# An 88-residue minibinder against a DUF721 domain

A tryptophan, the only one in the target sequence, stood on a helix in the binding site, flanked by polar side chains. The target was a DUF721 domain-containing protein, or possibly one domain of it, from unclassified Candidatus Gracilibacteria. All structures and binding outcomes here were computed predictions, and none was measured experimentally.

Target sequence: MKIGAGKLFQGREDVVIKSILWNTVIEVFNTEKNIDVTPYLISVRLNAKVIFVKTTNPLINTELLLLDQKIKKLFSEKLKKVGIVFYDFEVKYI

Starting binder sequence: SEEERARIRELKQIIIDAIRDLLAVAEDEEDRNLLELILEEVQNLQDEEFDEPFASVIAAILSSMNGRAFRRLRRRFRRRLRRWRRRQ

The two are predicted to dock like this:
């Protein structure tokens, strides 16, 4: 009946997706490692169904890869709450 | 009715105030981009589009942001929203 977030942001869903993933990475890393990973995050880019998370350090990439399933789970939960349909995606830590 | 319209205008103001407060302290580009998008869209909506389901979506979006400066502002927003919800 009323418009969900996906319809609200029509054509700009990539901005929402990138911000939610950015924050999800920070939240999961903090929960699992008790460290604020923000200083090590450079950017999030979305190309079709692949999200590229660029970091400052290959060791951070390895740690994020180990957390990938937890990151994807929380990310999907947050997208559902805001009404954005985005599935069959990959996250790459570069 | 005027009562209904006044209630809706209050909700709109609560949301706009929260977004503006968060924008003033936002440090991450991704957070700023999202807050700017939401503010633009909210300001372009008609009064009739502001309701409880819409407020819940906005709350979920704002809750997704982790900025250390945001914590107090998000709590303020949630308190105002709860008070608004209880006024019938």
């Amino acid at each position: 009946m009323k418009i969900g977030a996906g319809k609200l942001f029509q054509g700009r869903e990539d901005v929402v997706i990138k911000s939610i993933l950015w924050n999800t990475v920070i939240e999961v890393f903090n929960t699992e490692k008790n460290i604020d990973v923000t200083p090590y995050l450079i950017s999030v880019r979305l190309n079709a169904k692949v999200i590229f998370v660029k970091t400052t350090n290959p060791l951070i990439n390895t740690e994020l890869l180990l957390l990938d399933q937890k990151i994807k789970k929380l990310f999907s939960e947050k997208l559902k709450k805001v009404g954005i349909v985005f599935y069959d995606f990959e996250v790459k830590y570069i | 009715s005027e009562e209904e319209r006044a209630r809706i205008r209050e909700l709109k103001q609560i949301i706009i105030d929260a977004i503006r407060d968060l924008l003033a302290v936002a440090e991450d580009e991704e957070d700023r981009n999202l807050l700017e998008l939401i503010l633009e869209e909210v300001q372009n909506l008609q009064d009739e589009e502001f309701d409880e389901p819409f407020a819940s979506v906005i709350a979920a979006i704002l809750s997704s942001m982790n900025g250390r400066a945001f914590r107090r502002l998000r709590r303020r927003f949630r308190r105002r929203l709860r008070r608004w919800r209880r006024r019938q």

At the start, binder helices 2 and 3 lay against target Leu8 and Phe9, and the beginning of helix 2 met target Ser19, Trp22 and Asn23. Each trial mutated the best binder so far, the incumbent, and was compared with it.

## The faces of helices 2 and 3

Trial 1 introduced p.Phe50Met/p.Ser64Ala, and predicted binding was sharply reduced. Binder Phe50, in a loop, had made no persistent target contact, while Ser64 in helix 3 had only grazed target Ile20, Asn23 and Lys78. The variant could not be placed reliably on the target. Such sparse contacts did not explain the loss, and neither mutation could be singled out.

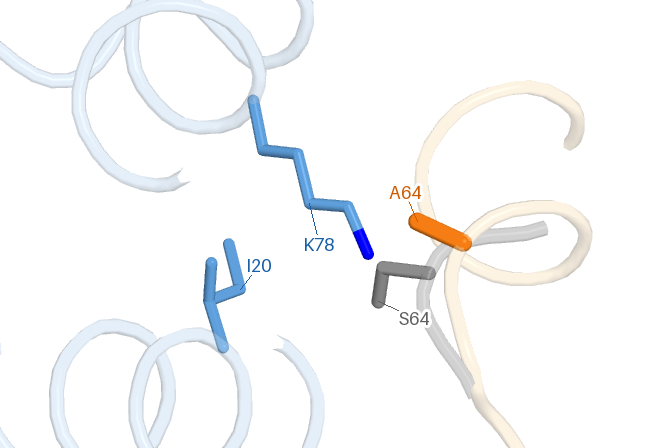
The p.Ser64Ala site near target Ile20 and Lys78, with the variant laid onto the earlier pose (old side chain gray, new one orange, target residues blue). In every panel, a dashed line is a polar contact in that particular model; the text follows the consensus of the predictions, so the two can differ.

In trial 2, p.Leu37Met reduced predicted binding. Binder Leu37 in helix 2 had rested against target Phe9, Arg12 and Val15, whereas the methionine variant had no dependable pose. A branched side chain may have steadied this early interface better than a flexible one.

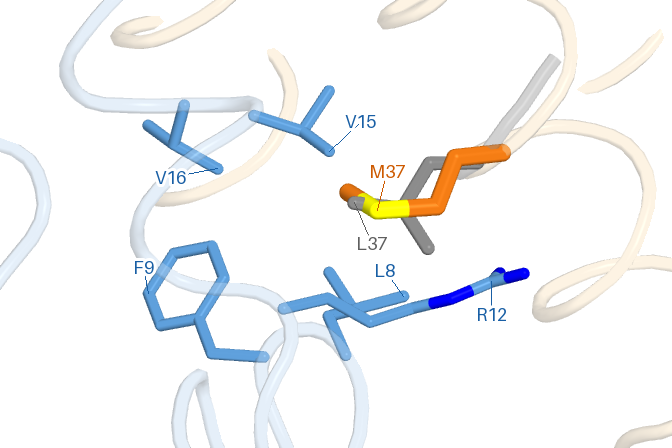
The p.Leu37Met site with target Leu8, Phe9, Arg12, Val15 and Val16.

## The rim at Trp22 and Asn23

Predicted binding was greatly improved in trial 3 by p.Asp28Ala. Binder Asp28, in the loop before helix 2, had both touched and hydrogen-bonded to target Trp22. Alanine kept only the packing, while nearby binder Glu30 gained contact with target Lys18 and a hydrogen bond to the backbone of target Val44. A methyl group probably suited the largely nonpolar indole, and removing a neighbouring negative charge may have let Glu30 settle. The variant became the incumbent.

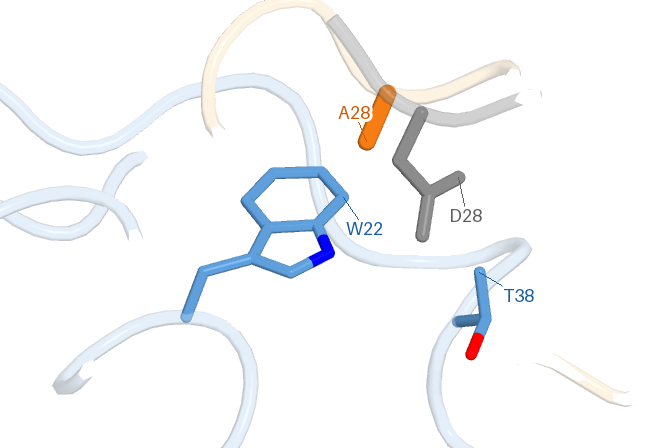
The p.Asp28Ala site with target Trp22 and Thr38.

Trial 4 tested p.Asp31Val, which greatly reduced predicted binding. Binder Asp31 in helix 2 had hydrogen-bonded to target Ser19 and Asn23; valine merely brushed these and Trp22. Binder Glu30 also shifted, trading its packing on target Ser19 for a backbone hydrogen bond to it and touching target Ser43. The hydroxyl and amide of this patch appeared to need a polar partner, which valine could not supply.

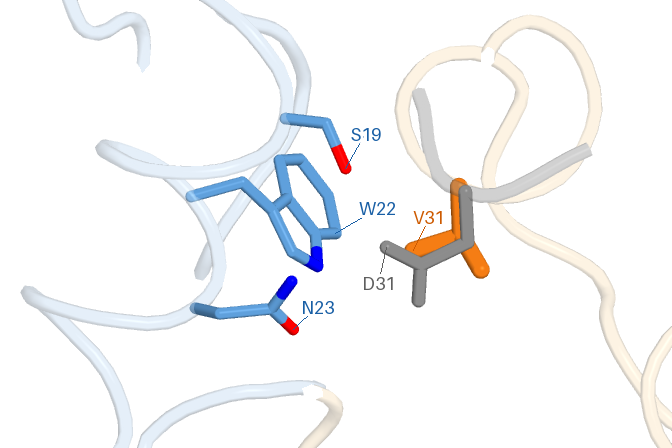
The p.Asp31Val site with target Ser19, Trp22 and Asn23.

## The two ends of helix 2 and the following loop

With p.Glu41Arg, trial 5 improved predicted binding. Binder Glu41, late in helix 2, had simply leaned on target Leu8. Arginine retained that contact and added hydrogen bonds to the backbone of target Leu8 and Gln10, while binder Asn66 gained contact with target Ile26. Unlike a carboxylate, a guanidinium group can donate hydrogen bonds to backbone carbonyls, a likely source of the gain. Arg41 was carried forward.

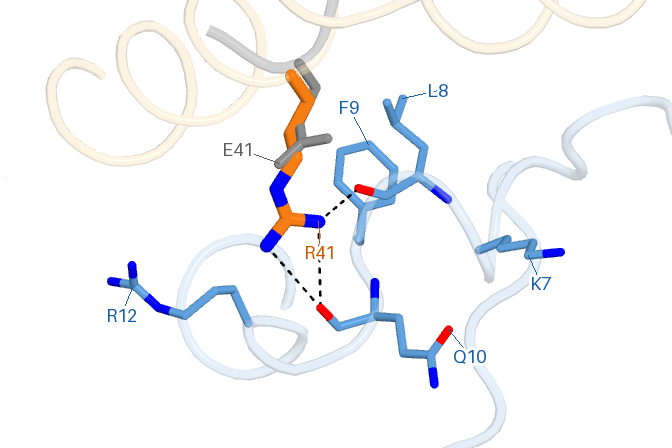
The p.Glu41Arg site with target Lys7, Leu8, Phe9, Gln10 and Arg12.

Trial 6 combined p.Glu30Leu/p.Asn33Lys and produced a large reduction in predicted binding. Early in helix 2, Glu30 had contacted target Lys18, Ser19, Trp22 and the Val44 backbone, while Asn33 had scarcely reached target Val15. The binder now adopted a different pose, with its Leu30 on target Tyr40 and its Lys33 on target Ile35. Losing the Glu30 hydrogen bond plausibly loosened the original arrangement, although the mutations were not separated.

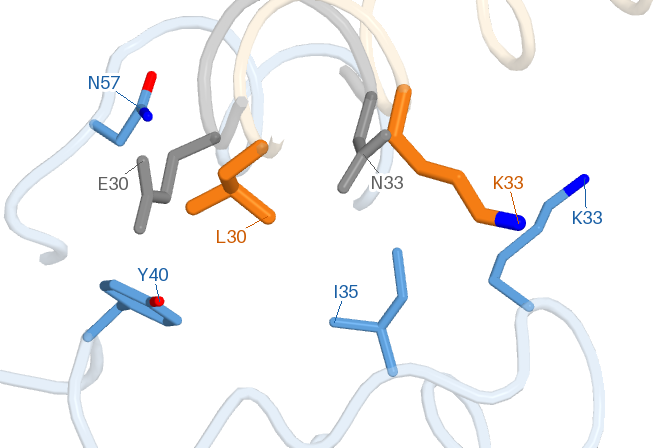
The p.Glu30Leu/p.Asn33Lys sites with target Lys33, Ile35, Tyr40 and Asn57, the old binder laid onto the new pose.

After p.Glu49Ile in trial 7, predicted binding was essentially unchanged. Binder Glu49, in the loop between helices 2 and 3, had been at the edge of contact with target Ile3, and isoleucine found no consistent partner. The position seemed too peripheral for added hydrophobicity to help, and the incumbent was retained.

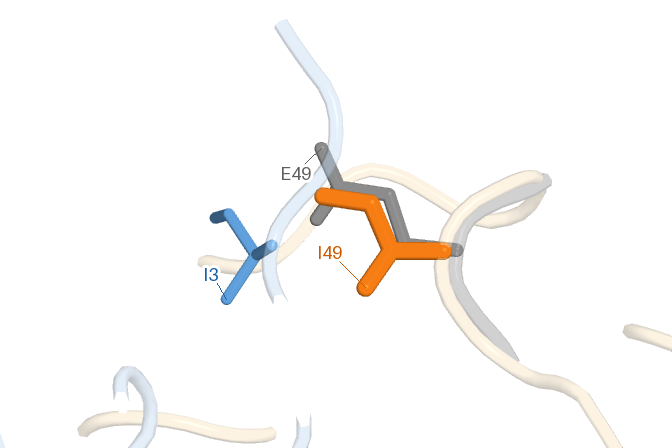
The p.Glu49Ile site with target Ile3.

In trial 8, p.Arg41Ile/p.Asp51Glu severely reduced predicted binding. Binder Arg41 had hydrogen-bonded to the backbone of target Leu8 and Gln10, and loop residue Asp51 had formed a salt bridge with target Lys2. No reliable pose emerged for the variant. Isoleucine could not replace the arginine's hydrogen bonds, but the longer acid at position 51 may also have contributed.

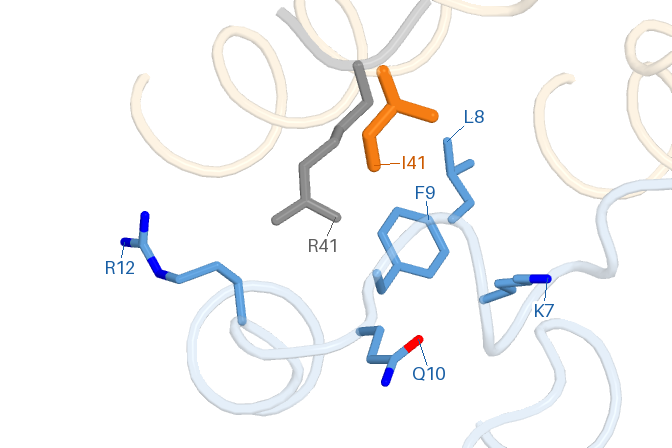
The p.Arg41Ile site with target Lys7, Leu8, Phe9, Gln10 and Arg12, the variant laid onto the earlier pose.

## The end of helix 3 and the hydrophobic centre

Trial 9 made p.Ser64Asp/p.Asn66Gln, and predicted binding was improved. Where Ser64 had barely reached the target, Asp64 packed against target Lys78 and formed a salt bridge with it, despite lying near the like-charged target Glu27. In the adjoining loop, Gln66 gave up some of asparagine's hydrogen bonding to target Asn23 but kept the bond from its own backbone, and lay across target Asn23, Ile26 and Glu27. Binder Ile58 also gained contact with target Leu8. The charge pair, the longer amide or both could have helped, and both were kept.

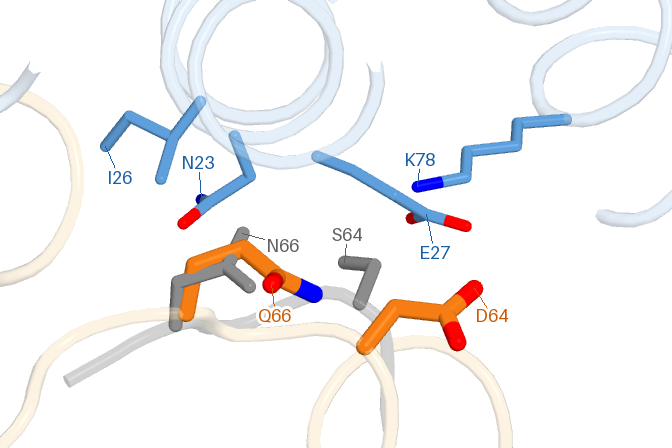
The p.Ser64Asp/p.Asn66Gln sites with target Asn23, Ile26, Glu27 and Lys78.

The pair p.Leu34Val/p.Phe54Met also improved predicted binding, in trial 10. In helix 2, Val34 preserved leucine's contacts with target Val15, Val16 and Ser19. In helix 3, Met54 stayed on target Leu8 but lacked phenylalanine's contact with target Gly4. Elsewhere, binder Val57 reached target Phe9, binder Ala60 reached target Lys81, and binder Gln66 hydrogen-bonded to target Glu27. Less bulk may have let the helices seat more closely, though neither mutation was tested alone. Both entered the incumbent.

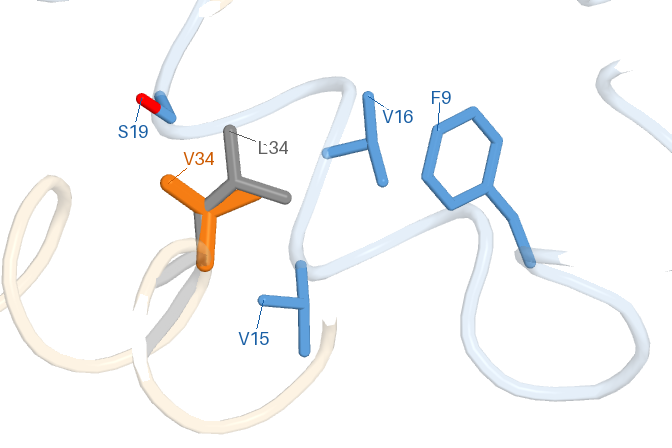
The p.Leu34Val site with target Phe9, Val15, Val16 and Ser19.

## The loop after helix 3 and its neighbours

Predicted binding was reduced when trial 11 introduced p.Gln66Met. Binder Gln66 had spanned target Asn23, Ile26 and Glu27, hydrogen-bonding to Asn23 through its backbone and also to Glu27. Methionine held no lasting contact. Because the side chains are similar in length, the result suggested that this mostly polar surface preferred an amide.

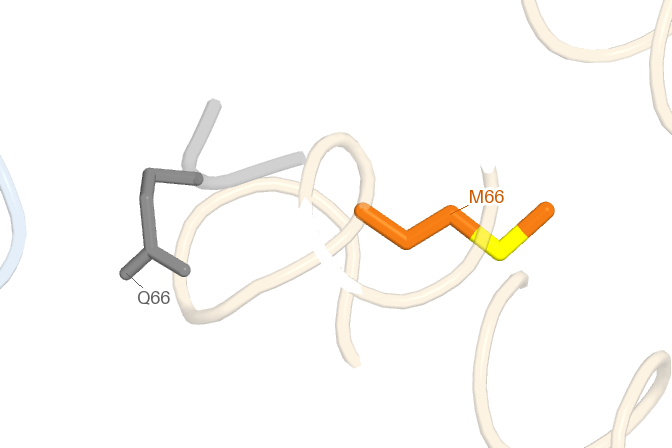
The p.Gln66Met site, with the old binder laid onto the new pose and no target residue close enough to be drawn.

Trial 12, p.Met65Ile, left predicted binding about unchanged. Both side chains at this loop position only skimmed target Ser19 and Asn23. Binder Gln66 lost its contacts with target Asn23 and Ile26, while binder Met54 gained target Ile3 and binder Asp64 gained target Asn23. These shifts may have offset one another, and Met65 was retained.

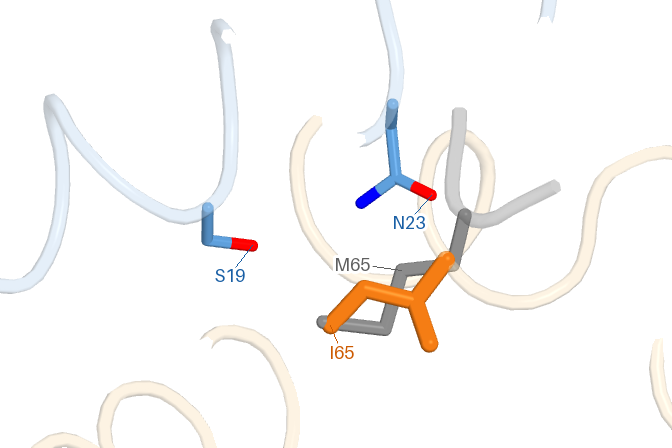
The p.Met65Ile site with target Ser19 and Asn23.

In trial 13, p.Glu30Arg/p.Gln66Glu reduced predicted binding. Binder Arg30 still touched target Trp22 but lost target Lys18 and the Val44 backbone bond. Binder Glu66 stayed on target Asn23 and Ile26, but placed a negative charge beside target Glu27 where glutamine had made a hydrogen bond. Binder Ala28 also left target Trp22, and binder Asp31 lost its bond to target Asn23, although binder Met54 gained target Ile3. Each mutation put like charges in the same neighbourhood, so either could have been responsible.

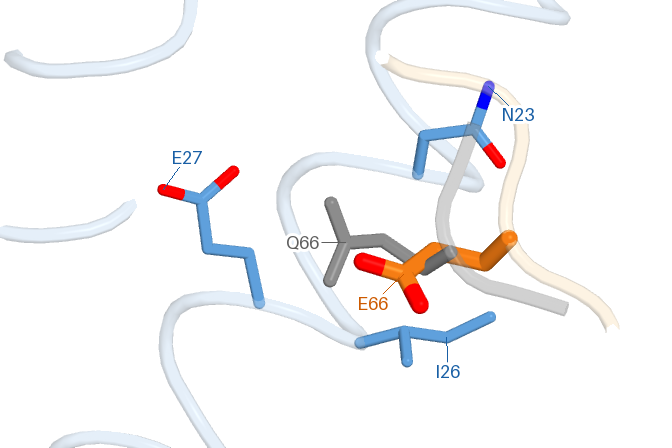
The p.Gln66Glu site with target Asn23, Ile26 and Glu27.

Predicted binding was effectively unchanged by p.Arg68Lys in trial 14. Lysine at this helix 4 position preserved the salt bridge with target Asp36 and also packed against it, suggesting that either positive side chain sufficed. Binder Val57 lost target Ala5, and binder Gln66 lost its bond to target Glu27, without evident cost. The incumbent kept Arg68.

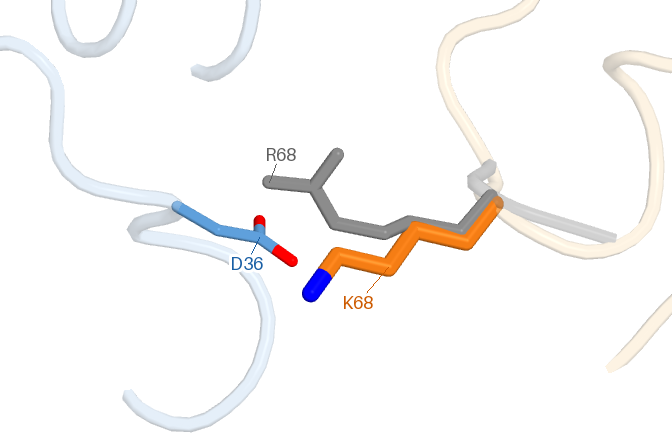
The p.Arg68Lys site with target Asp36.

## Along helix 3

Trial 15 introduced p.Pro53Tyr/p.Ile58Thr, and predicted binding was strongly reduced. Binder Pro53 had rested on target Met1 and binder Ile58 on target Leu8; the variant yielded no trustworthy pose. Tyrosine may have crowded the start of the helix, or threonine may have been too small and polar for the hydrophobic centre. The trial did not distinguish these possibilities.

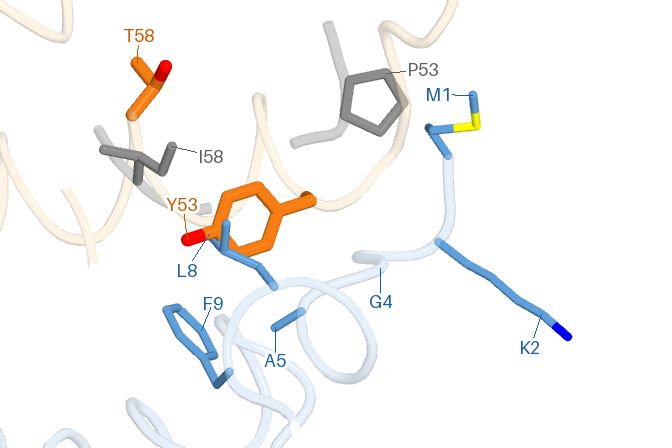
The p.Pro53Tyr/p.Ile58Thr sites with target Met1, Lys2, Gly4, Ala5, Leu8 and Phe9, the variant laid onto the earlier pose.

With p.Ala60Leu, trial 16 left predicted binding roughly unchanged. Leucine extended alanine's contact with target Lys81 to target Val82, while binder Gln66 lost its bond to target Glu27. This edge evidently had room for a larger side chain, but filling it brought no net gain, and Ala60 stayed.

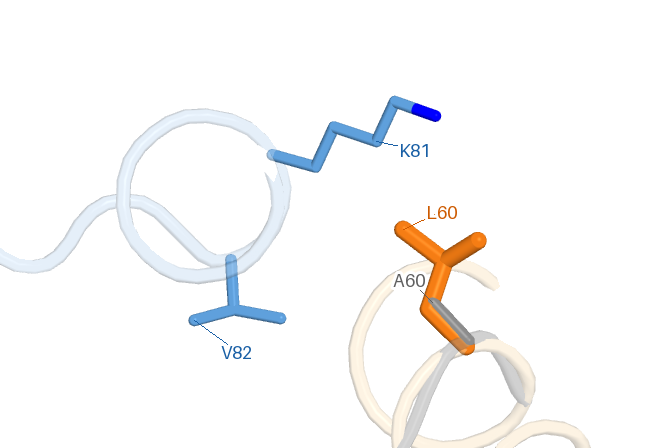
The p.Ala60Leu site with target Lys81 and Val82.

## Along helix 2

In trial 17, predicted binding was largely unchanged by p.Glu29His/p.Leu37Met, and the pair was not adopted. Neither residue at binder position 29 engaged the target consistently. Binder Met37 kept leucine's contact with target Arg12 and exchanged target Val15 for Phe9. Methionine had been detrimental in trial 2, so its effect appeared to depend on context, perhaps the interface formed since then or the accompanying histidine.

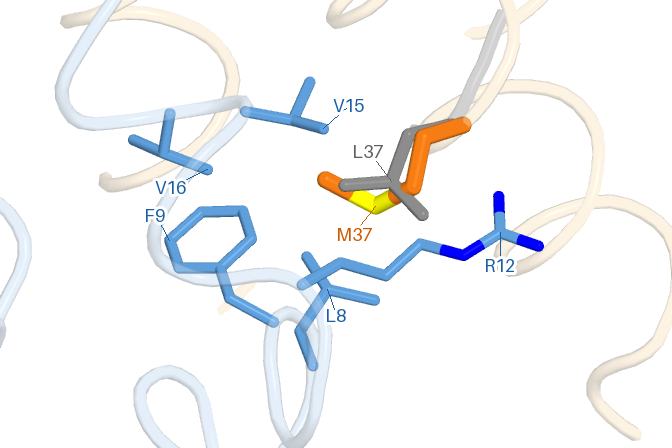
The p.Leu37Met site with target Leu8, Phe9, Arg12, Val15 and Val16.

Trial 18 tested p.Glu30Lys, which reduced predicted binding by a wide margin. Binder Lys30 touched only target Trp22, losing target Lys18 and the Val44 backbone bond. The disruption spread: binder Ala28, Asp31 and Val34 lost their respective contacts with target Trp22, Asn23 and Val16. Together with the leucine and arginine variants, this single mutation suggested that the site needed a hydrogen-bond acceptor, ideally one with a charge complementary to target Lys18.

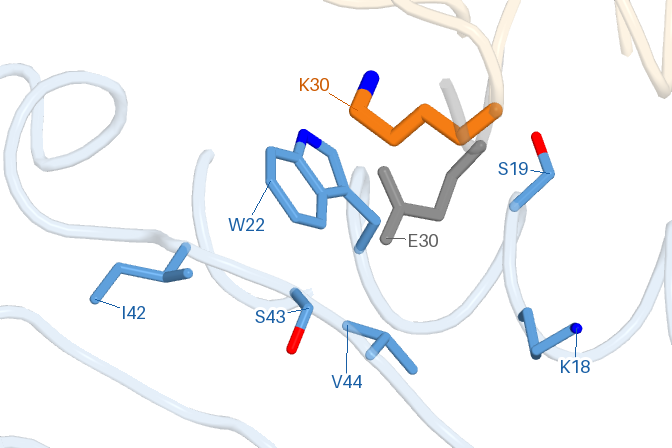
The p.Glu30Lys site with target Lys18, Ser19, Trp22, Ile42, Ser43 and Val44.

## The complete interface

The best design came from trial 10 and carried p.Asp28Ala/p.Leu34Val/p.Glu41Arg/p.Phe54Met/p.Ser64Asp/p.Asn66Gln. Its predicted binding was greatly improved over the start, and its interface was modelled with confidence.

Final binder sequence: SEEERARIRELKQIIIDAIRDLLAVAEAEEDRNVLELILERVQNLQDEEFDEPMASVIAAILSDMQGRAFRRLRRRFRRRLRRWRRRQ

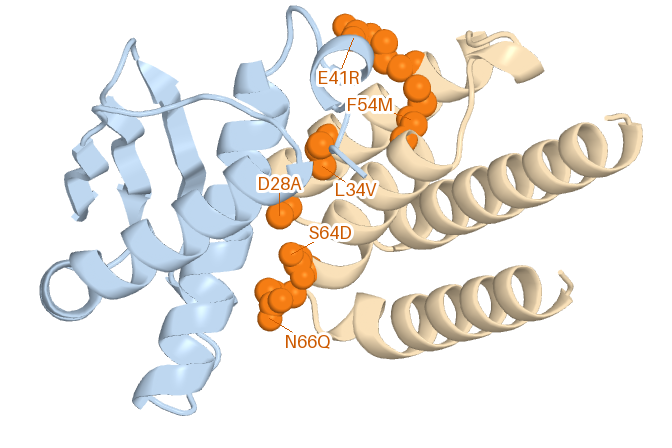
The final complex, with the target pale blue, the binder pale orange and side chains that differ from the start shown as orange spheres.

The predictions favored a hydrophobic centre of moderately sized side chains. Binder Val34, Leu37, Ile38, Met54, Val57, Ile58 and Ile61 together covered target Leu8, Phe9, Val15, Val16 and Val82, although several were never varied.

Around that centre, they favored closely matched chemistry, most clearly near target Trp22: a small nonpolar residue at binder position 28 against the indole, glutamate at 30 for target Lys18 and the Val44 backbone, and aspartate at 31 for target Ser19 and Asn23. Further out, they favored a long hydrogen-bond donor at 41 for the target Leu8 and Gln10 backbone, and a neutral amide at 66 beside target Asn23 and Glu27. An acid at 64 suited target Lys78, though it was tested only alongside Gln66, and either arginine or lysine at 68 suited target Asp36.

The predictions argued against a positive charge at binder position 30 and against hydrophobic replacements at 31 and 66. Evidence against leucine at 30, isoleucine at 41, an acid at 66, tyrosine at 53 and threonine at 58 came only from paired mutations. The hydrophobic substitutions tried at peripheral positions 49, 60 and 65 offered no predicted advantage.